# Side-chain swaps in an antibody against a HIT domain-containing protein

The target was a HIT domain-containing protein from Legionellales: MFSIDERILNSSVFVCESRLSTVLVKNDSRFPWLLLVPRVEGVQEITQLSPKQQLVLMEEIDLFSRVLQACCEPDKLNIGALGNIVSQLHIHIVARFKTDIAWPHSVWQPLADSCSYDLQTLEIFIGRIKEQITCLSRPADLLLFPK

The starting antibody Fv, numbered sequentially along its heavy (H:) and light (L:) chains, was: VH: EVQLVESGGGLVQPGGSLRLSCAASGFSFKAYDMNWVRQAPGKGLEWVGEIRNEVKSYTTHYAESVKGRFTISRDDSKNSLYLQMNSLKTEDTAVYYCARKRFQFLPTGKLALVFDPWGQGTTVTVSS VL: DIVMTQTPLSLSVTPGQPASISCKSSQSLLKILGLIYFNWVLQKPGQSPQRLIYEDSSHDSGVPDRFSGSGSGTDFTLKISRVEAEDVGVYYCMQLVGLPTFGQGTKLEIK

In silico complex, binder last:
């Protein structure tokens, strides 16, 4: 039975379900940050996905990368699958700015205290993300897209 | 590479009409609200109007000084913004800029609403 | 409409000296916590306007550290700690709470 690890759920906010992945925003106001969690039970590594699933995952990474670029116009994207703490496969897509607290270093290191978004700001940001998903996706890209 | 380029300016007599174009490149044009801003010779900036994106049903808003005479439209398939100007007055003489409205994510986690980028402008002269 | 009032309307500054420009809005721009509606726009001679800085000290990429913004609500200030020749131009404040409006502009010149 597929379920998302509670540590992901407790630190992020649901956005949508694409063909393969559940898409969330990590609640960390220091960086605009999407998580893609492939809905495949027991998977911890990309290599455990079928070739067809890997292709879909890459298409989803491309789509949501373009969504994040349109929302924030970052200097760079950082994309990774780590899993050293939460082993369930999840893909990070992080917008990076030359002015962000970690530049030019990775966000996947010990940093000063994380900060949650102000609730209204997060709702506005998620709303902008959903607007960009509407503009950039095709009907076949999405399975669940609530308001 | 994000760029806006206006065209279609020129000399026109009072009461005449003119249509300006703004060509967008380097970004997903259809995802953004677009604006026209003008600047009369030796004067400051004056907002002319906006058109919202498709998600906001292409809703338009205008400054009172141009309402009823100017019409903003867009063609997302051509990445183009338009300004149809009718019943032109000498007071409409200006450089006309297009500008993209967007959010800027800030290091503080706040969002700023900004015009970025601006085009280079196209000159409209209304003179007898 | 929200009226934006700038002072001064012109400045003549010796290179290396500080400059300060004030902008006051006719009503508060604090509508949503965490959303900033105020910014400064610079128009260099012969160029189109360009975005410069937000209401607080946050900078856009490519804006020199000598520029800083402050204020909230109705009163906003742009400071340049050391004016350089490239800073010449007209500075406008603007708001996006309602229908967009601009201040009258402040022309910055080098003595």
């Amino acid at each position: 039975m597929f379920s998302i690890d509670e540590r992901i759920l407790n630190s992020s906010v649901f956005v949508c379900e694409s063909r393969l992945s559940t898409v969330l925003v990590k609640n960390d106001s220091r960086f605009p940050w999407l998580l893609l969690v492939p809905r495949v039970e027991g998977v911890q590594e990309i290599t455990q996905l079928s070739p067809k699933q890997q292709l879909v995952l890459m298409e989803e990474i491309d789509l949501f990368s373009r969504v994040l670029q349109a929302c924030c116009e970052p200097d760079k994207l950082n994309i990774g699958a780590l899993g050293n703490i939460v082993s369930q496969l999840h893909i990070h897509i992080v917008a990076r700015f030359k002015t962000d607290i970690a530049w030019p270093h990775s966000v996947w290191q010990p940093l000063a205290d994380s900060c949650s978004y102000d609730l209204q700001t997060l709702e506005i940001f998620i709303g902008r993300i959903k607007e960009q998903i509407t503009c950039l996706s095709r009907p076949a890209d999405l399975l669940l897209f609530p308001k | 590479e994000v760029q806006l380029v206006e065209s279609g300016g020129g000399l026109v007599q009072p009461g005449g009409s003119l249509r300006l174009s703004c060509a967008a490149s380097g970004f997903s044009f259809k995802a953004y609200d677009m604006n026209w801003v003008r600047q009369a010779p030796g004067k400051g900036l004056e907002w002319v109007g906006e058109i919202r994106n498709e998600v906001k049903s292409y809703t338009t808003h205008y400054a009172e000084s141009v309402k009823g005479r100017f019409t903003i439209s867009r063609d997302d398939s051509k990445n183009s913004l338009y300004l149809q100007m009718n019943s032109l007055k000498t007071e409409d003489t200006a450089v006309y800029y297009c500008a993209r409205k967007r959010f800027q994510f800030l290091p503080t986690g706040k969002l700023a609403l900004v015009f970025d980028p601006w085009g280079q402008g196209t000159t409209v002269t209304v003179s007898s | 409409d929200i009226v934006m009032t700038q002072t001064p309307l012109s400045l003549s500054v010796t290179p290396g000296q500080p400059a300060s420009i004030s902008c006051k809005s006719s009503q508060s721009l604090l509508k949503i916590l965490g959303l900033i509606y105020f910014n400064w726009v610079l128009q260099k001679p012969g160029q189109s306007p360009q975005r410069l800085i937000y209401e607080d000290s946050s900078h856009d990429s490519g804006v020199p550290d000598r520029f800083s913004g402050s204020g909230s609500g109705t009163d906003f200030t742009l400071k340049i700690s050391r004016v350089e020749a490239e800073d010449v131009g007209v500075y406008y404040c603007m708001q996006l709470v309602g229908l967009p409006t601009f201040g009258q502009g402040t022309k910055l010149e080098i003595k």

All structures and outcomes described here were predicted by computation, and none was checked in the laboratory.

## The target helices facing CDR-L1, CDR-H1 and CDR-H2

The first variant, L:I32N in CDR-L1, outperformed the start in silico by a wide margin and became the working design. The isoleucine had rested against target residues Q120 and I124 (target residues carry no prefix). Asparagine stayed against I124 and formed a hydrogen bond to Q120, so a polar side chain may have suited this partly polar stretch of helix. Heavy-chain contacts shifted too, including a new hydrogen bond from H:Y32 to E73, so the benefit was not necessarily all local.

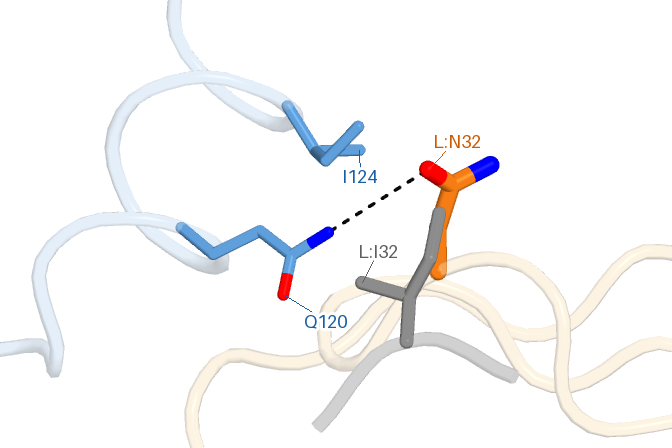
L:I32N is shown with the old side chain in gray, the new one in orange, and target residues Q120 and I124 in blue. The close-ups each come from a single predicted structure, whose polar contacts are dashed; the text counts only contacts that most of the models share.

With H:K30S in CDR-H1, the next variant performed about as well as the working design, which stayed unchanged. Lysine had only grazed C135 and L136, and serine just reached C135. There was apparently little to lose at this position, although the hydrogen bonds from H:Y32 to E73 and from H:N53 to E131 also disappeared.

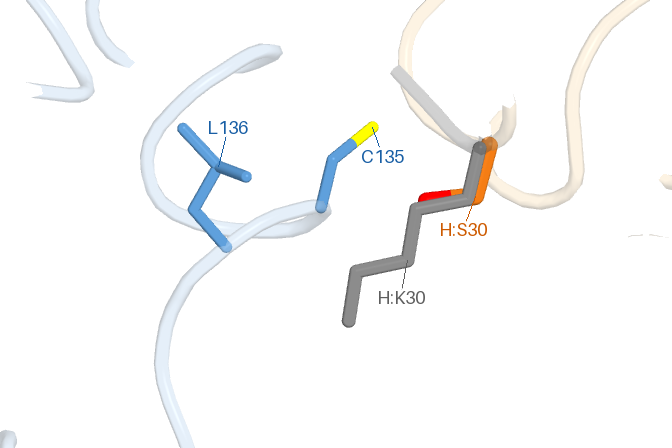
H:K30S is shown beside target residues C135 and L136.

Pairing H:V55A in CDR-H2 with L:L33P in CDR-L1 gave a variant that outperformed the working design in silico, and both swaps were carried forward. Alanine kept valine's contacts with E131 and T134 but let go of C135. Proline still lay against Q120, without the backbone hydrogen bond that leucine had made. Elsewhere, H:K30 and H:A31 settled onto L136. The smaller alanine may have let the heavy chain sit differently, or proline may have stiffened its loop, but neither swap was tried alone.

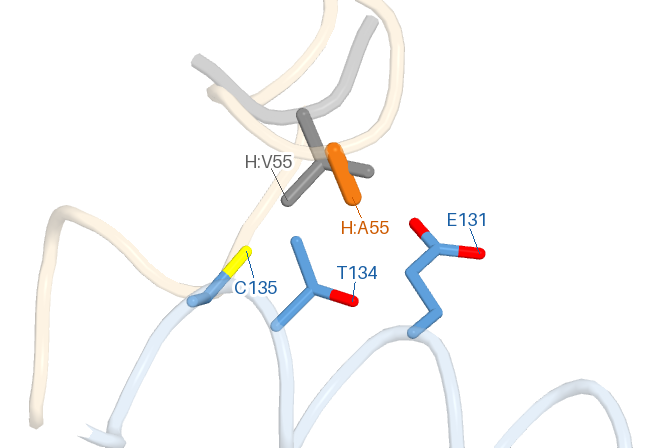
H:V55A is shown with target residues E131, T134 and C135.

A variant combining H:N53F in CDR-H2 with L:P33H underperformed in silico and was set aside. Phenylalanine preserved the contact with C135 but could not replace asparagine's hydrogen bond to E131, while histidine touched Q120 as proline had. H:K30 and H:A31 also came off L136. The missing hydrogen bond was a plausible cost, though it could not be separated from the loss of proline.

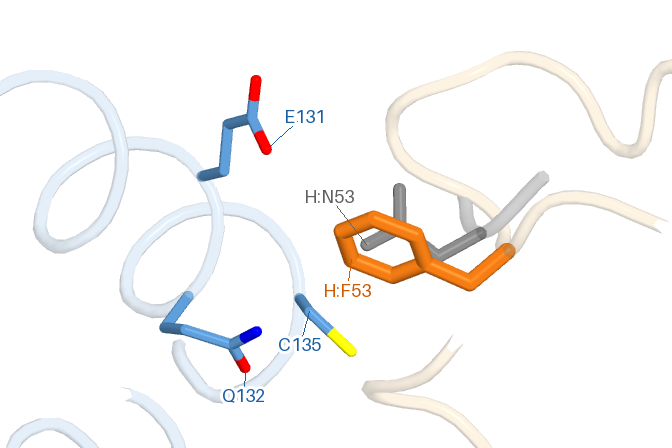
H:N53F is shown with target residues E131, Q132 and C135.

## CDR-H3 and the surrounding loops

The single swap H:K101E in CDR-H3 underperformed the working design heavily in silico, so lysine stayed. Neither residue made a lasting contact with the target, and the only contact lost was between H:K30 and L136, which hardly explained so large a drop. The charge reversal may have disturbed the loop, or been unfavorable near a site containing the acidic E73 and E131.

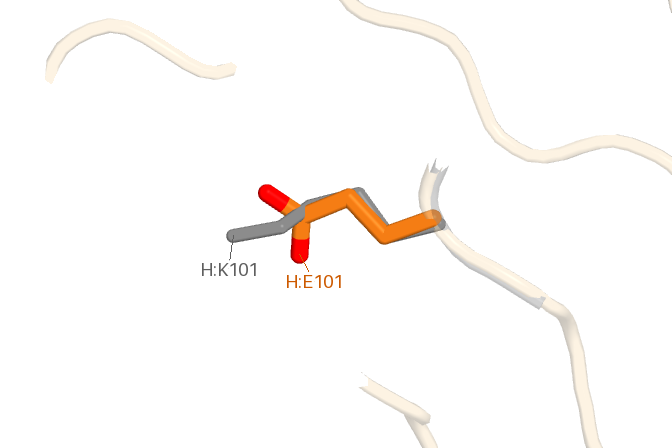
H:K101E is shown with no target residue close enough to be drawn.

Next came H:K30N with L:G34Q in CDR-L1, a variant that greatly underperformed in silico and was dropped. Asparagine traded the contact with L136 for a hydrogen bond to the backbone of C135. Glycine had scarcely reached T121 and I124, whereas glutamine pressed against both and against Q120, which L:P33 no longer touched. Since serine had been tolerated in place of H:K30, crowding or backbone strain from replacing the glycine seemed the likelier cause, although the pairing left this open.

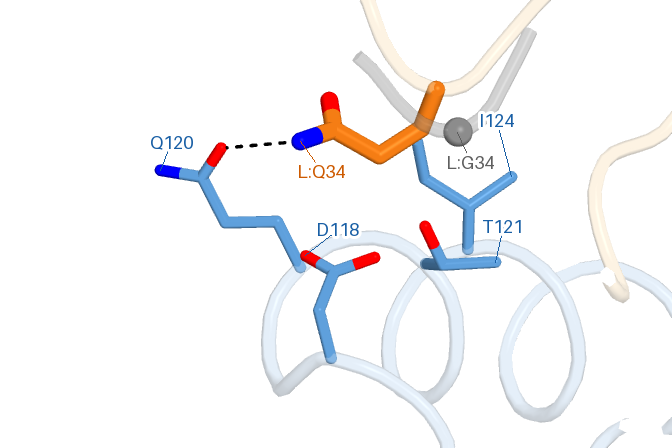
L:G34Q is shown with target residues D118, Q120, T121 and I124.

When H:N53T was combined with L:H59R in CDR-L2, the variant underperformed by a wide margin in silico, and neither swap was kept. Threonine held neither the hydrogen bond to E131 nor the contact with C135, and nearby H:A55 came away from E131 and T134. Arginine lost histidine's faint contact with T99. The release of CDR-H2 from its helix offered a reasonable explanation, but the light-chain swap may have contributed.

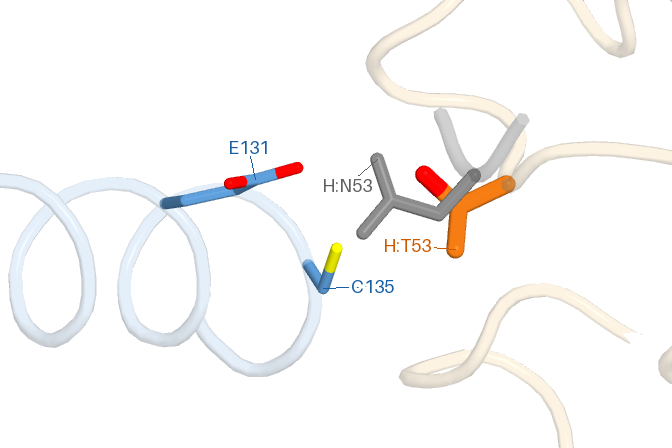
H:N53T is shown beside target residues E131 and C135.

## The target surface around F125

Two CDR-H3 swaps, H:R102E and H:L111V, together underperformed severely in silico and were discarded. Arginine had lain against E73, and leucine against F125 and R128. The variant could not be placed reliably on the target, so its new contacts were unknown. Glutamate might have repelled E73, and the shorter valine might have left a gap, but neither could be blamed individually.

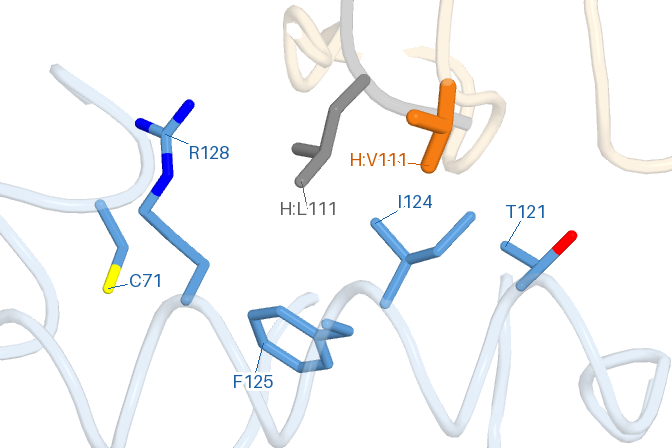
H:L111V is shown with target residues C71, T121, I124, F125 and R128.

On its own, H:L111F outperformed the working design in silico and was adopted. Where leucine had met F125 and R128, phenylalanine met F125 and T121. Other residues in the loop gained contacts as well, H:F103 with I124 and H:F105 with R30, while H:A31 left L136. The larger aromatic side chain probably filled the space beside F125 better and may have helped seat the rest of CDR-H3.

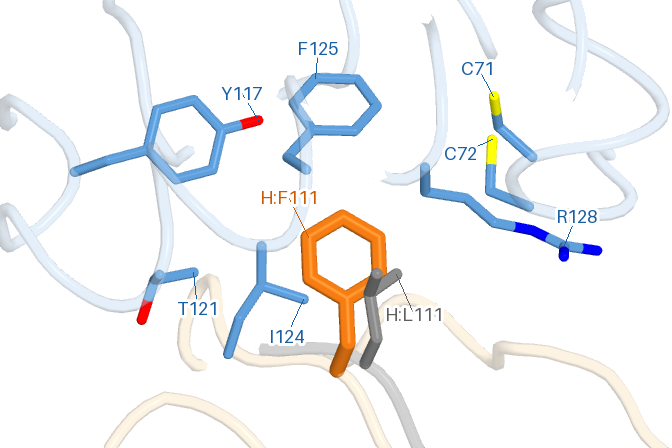
H:L111F is shown among target residues including T121, I124, F125 and R128.

## CDR-H1 and the target loops at E73 and F97

The H:K30F variant underperformed in silico, leaving lysine in place. Phenylalanine touched C135 as well as L136, but H:N53 no longer nestled against E131. Given that the small serine had made little difference here, a bulky ring may have gained its extra contact at the expense of the fit next door.

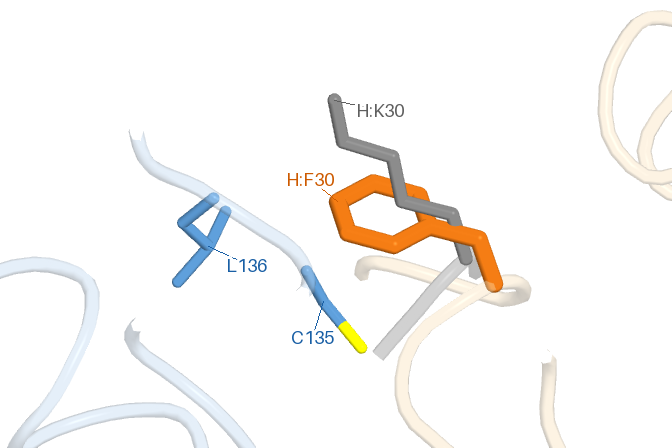
H:K30F is shown beside target residues C135 and L136.

Combining H:Y32F in CDR-H1 with L:N32H left performance in silico essentially level, and the working design was retained. Phenylalanine kept tyrosine's contact with A70 but, lacking the hydroxyl, lost the hydrogen bond to E73. H:R102 formed a salt bridge with E73, which may have compensated. On the light chain, histidine lay against I124, as asparagine did in the working design, where its earlier hydrogen bond to Q120 was no longer seen.

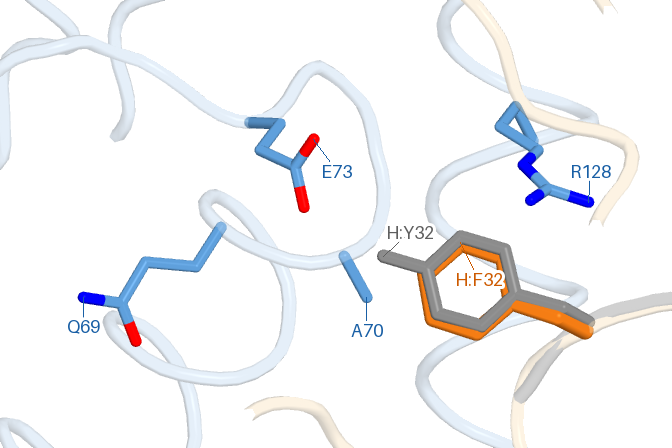
H:Y32F is shown with target residues Q69, A70, E73 and R128.

The CDR-H3 swap H:Q104E roughly matched the working design in silico and was not taken up. Glutamine had only brushed F97, and glutamate made no persistent contact. Set beside H:K101E, this suggested that the cost of an acidic residue in this loop depended on where it sat and what it replaced.

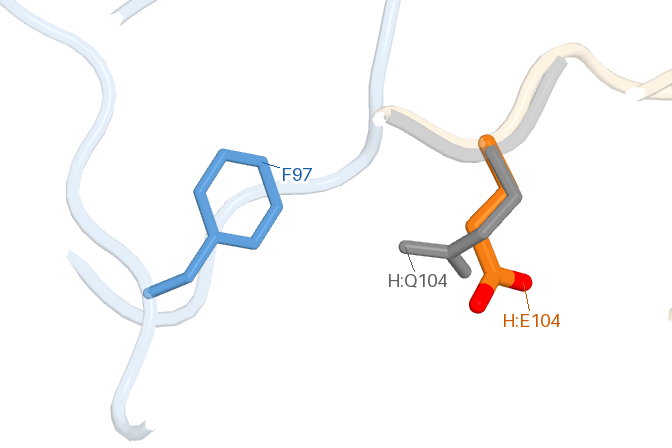
H:Q104E is shown beside target residue F97.

A variant carrying H:Y32D and the CDR-L2 swap L:S61G underperformed in silico and was not kept. Aspartate formed a salt bridge with R128 but gave up tyrosine's contacts with A70 and E73, while glycine lost a marginal contact with T99. H:R102 again paired with E73. Comparison with the variant containing H:Y32F suggested that a ring against A70 was worth more than the bridge to R128, although each variant included a second swap.

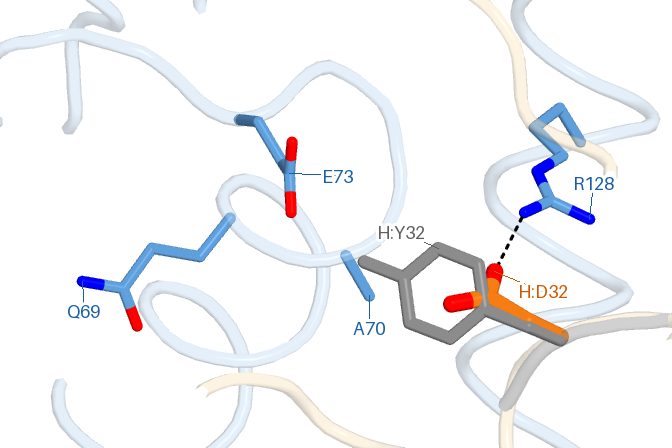
H:Y32D is shown with target residues Q69, A70, E73 and R128.

## The helix face from I124 to C135

With H:F103I in CDR-H3, the variant underperformed the working design in silico, so phenylalanine remained. The ring had spanned I124 and R128, whereas isoleucine touched C71 and R128. H:F105 also lost Y117, and H:N53 lost its close fit against E131. A branched aliphatic side chain apparently could not stand in for the flat ring, despite being hydrophobic too.

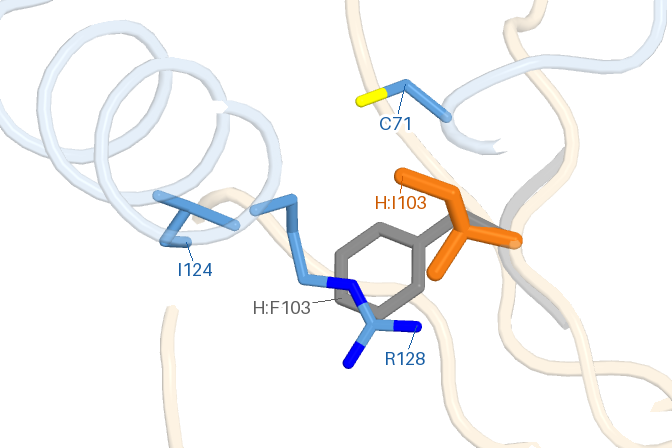
H:F103I is shown with target residues C71, I124 and R128.

In CDR-H2, H:A55K underperformed sharply in silico and was rejected. Lysine touched E131 and T134 just as alanine had, and formed no salt bridge with E131. Although H:K30 gained a hydrogen bond to the backbone of C135, H:N53 lost its snug contacts with E131 and C135. The long side chain may have pushed its neighbor out of position, an inference consistent with the smaller valine and alanine both having been accommodated.

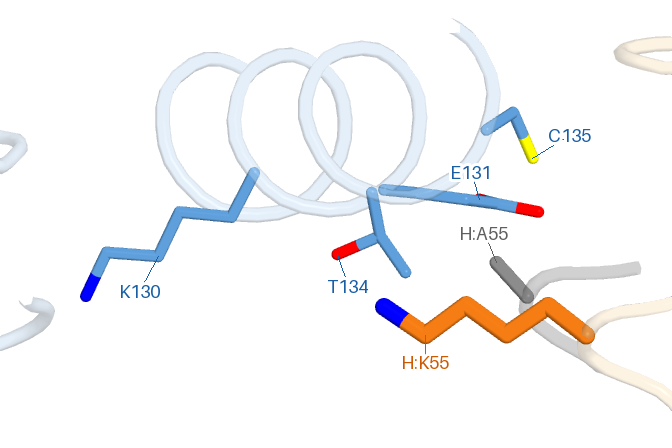
H:A55K is shown with target residues K130, E131, T134 and C135.

## The interface as a whole

The best design overall carried L:I32N, L:L33P, H:V55A and H:L111F. It far outperformed the start in silico, and its interface was predicted with confidence.

Its sequence was: VH: EVQLVESGGGLVQPGGSLRLSCAASGFSFKAYDMNWVRQAPGKGLEWVGEIRNEAKSYTTHYAESVKGRFTISRDDSKNSLYLQMNSLKTEDTAVYYCARKRFQFLPTGKFALVFDPWGQGTTVTVSS VL: DIVMTQTPLSLSVTPGQPASISCKSSQSLLKNPGLIYFNWVLQKPGQSPQRLIYEDSSHDSGVPDRFSGSGSGTDFTLKISRVEAEDVGVYYCMQLVGLPTFGQGTKLEIK

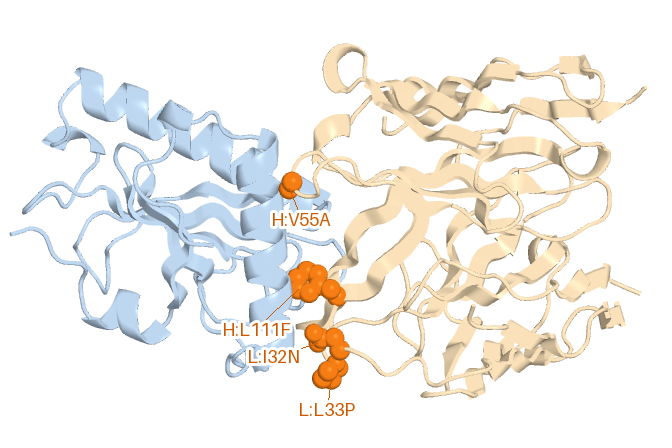
The whole final complex is shown with the target in pale blue, the binder in pale orange, and the side chains that differ from the start as orange spheres.

The predictions favored an aromatic core in CDR-H3, with H:F103 against I124 and R128, and H:F111 against T121 and F125. Aliphatic residues did less well at both positions. H:F105, which was never varied, lay among the target loop residues R30, F31, P32, F97 and Y117.

Around that core, the favored design gave the target's acidic residues polar or positive partners. E73 took a salt bridge from H:R100, a contact from H:R102 and a hydrogen bond from H:Y32, whose ring on A70 seemed to matter more than its hydroxyl. E131 took a hydrogen bond from H:N53 and a salt bridge from H:K56, with the small H:A55 alongside. Near Q120 and I124, the predictions favored the polar L:N32 over isoleucine, in a loop that also held L:P33, L:G34 and the hydrophobic L:L35.

The predictions argued against a long side chain in place of H:A55, a bulky ring in place of H:K30 and an acidic residue in place of H:K101. On the less certain evidence of paired swaps, they also discouraged replacing H:N53, H:R102 or L:G34. An added contact or salt bridge was no guarantee of a better computed result, particularly when existing contacts were lost along the way.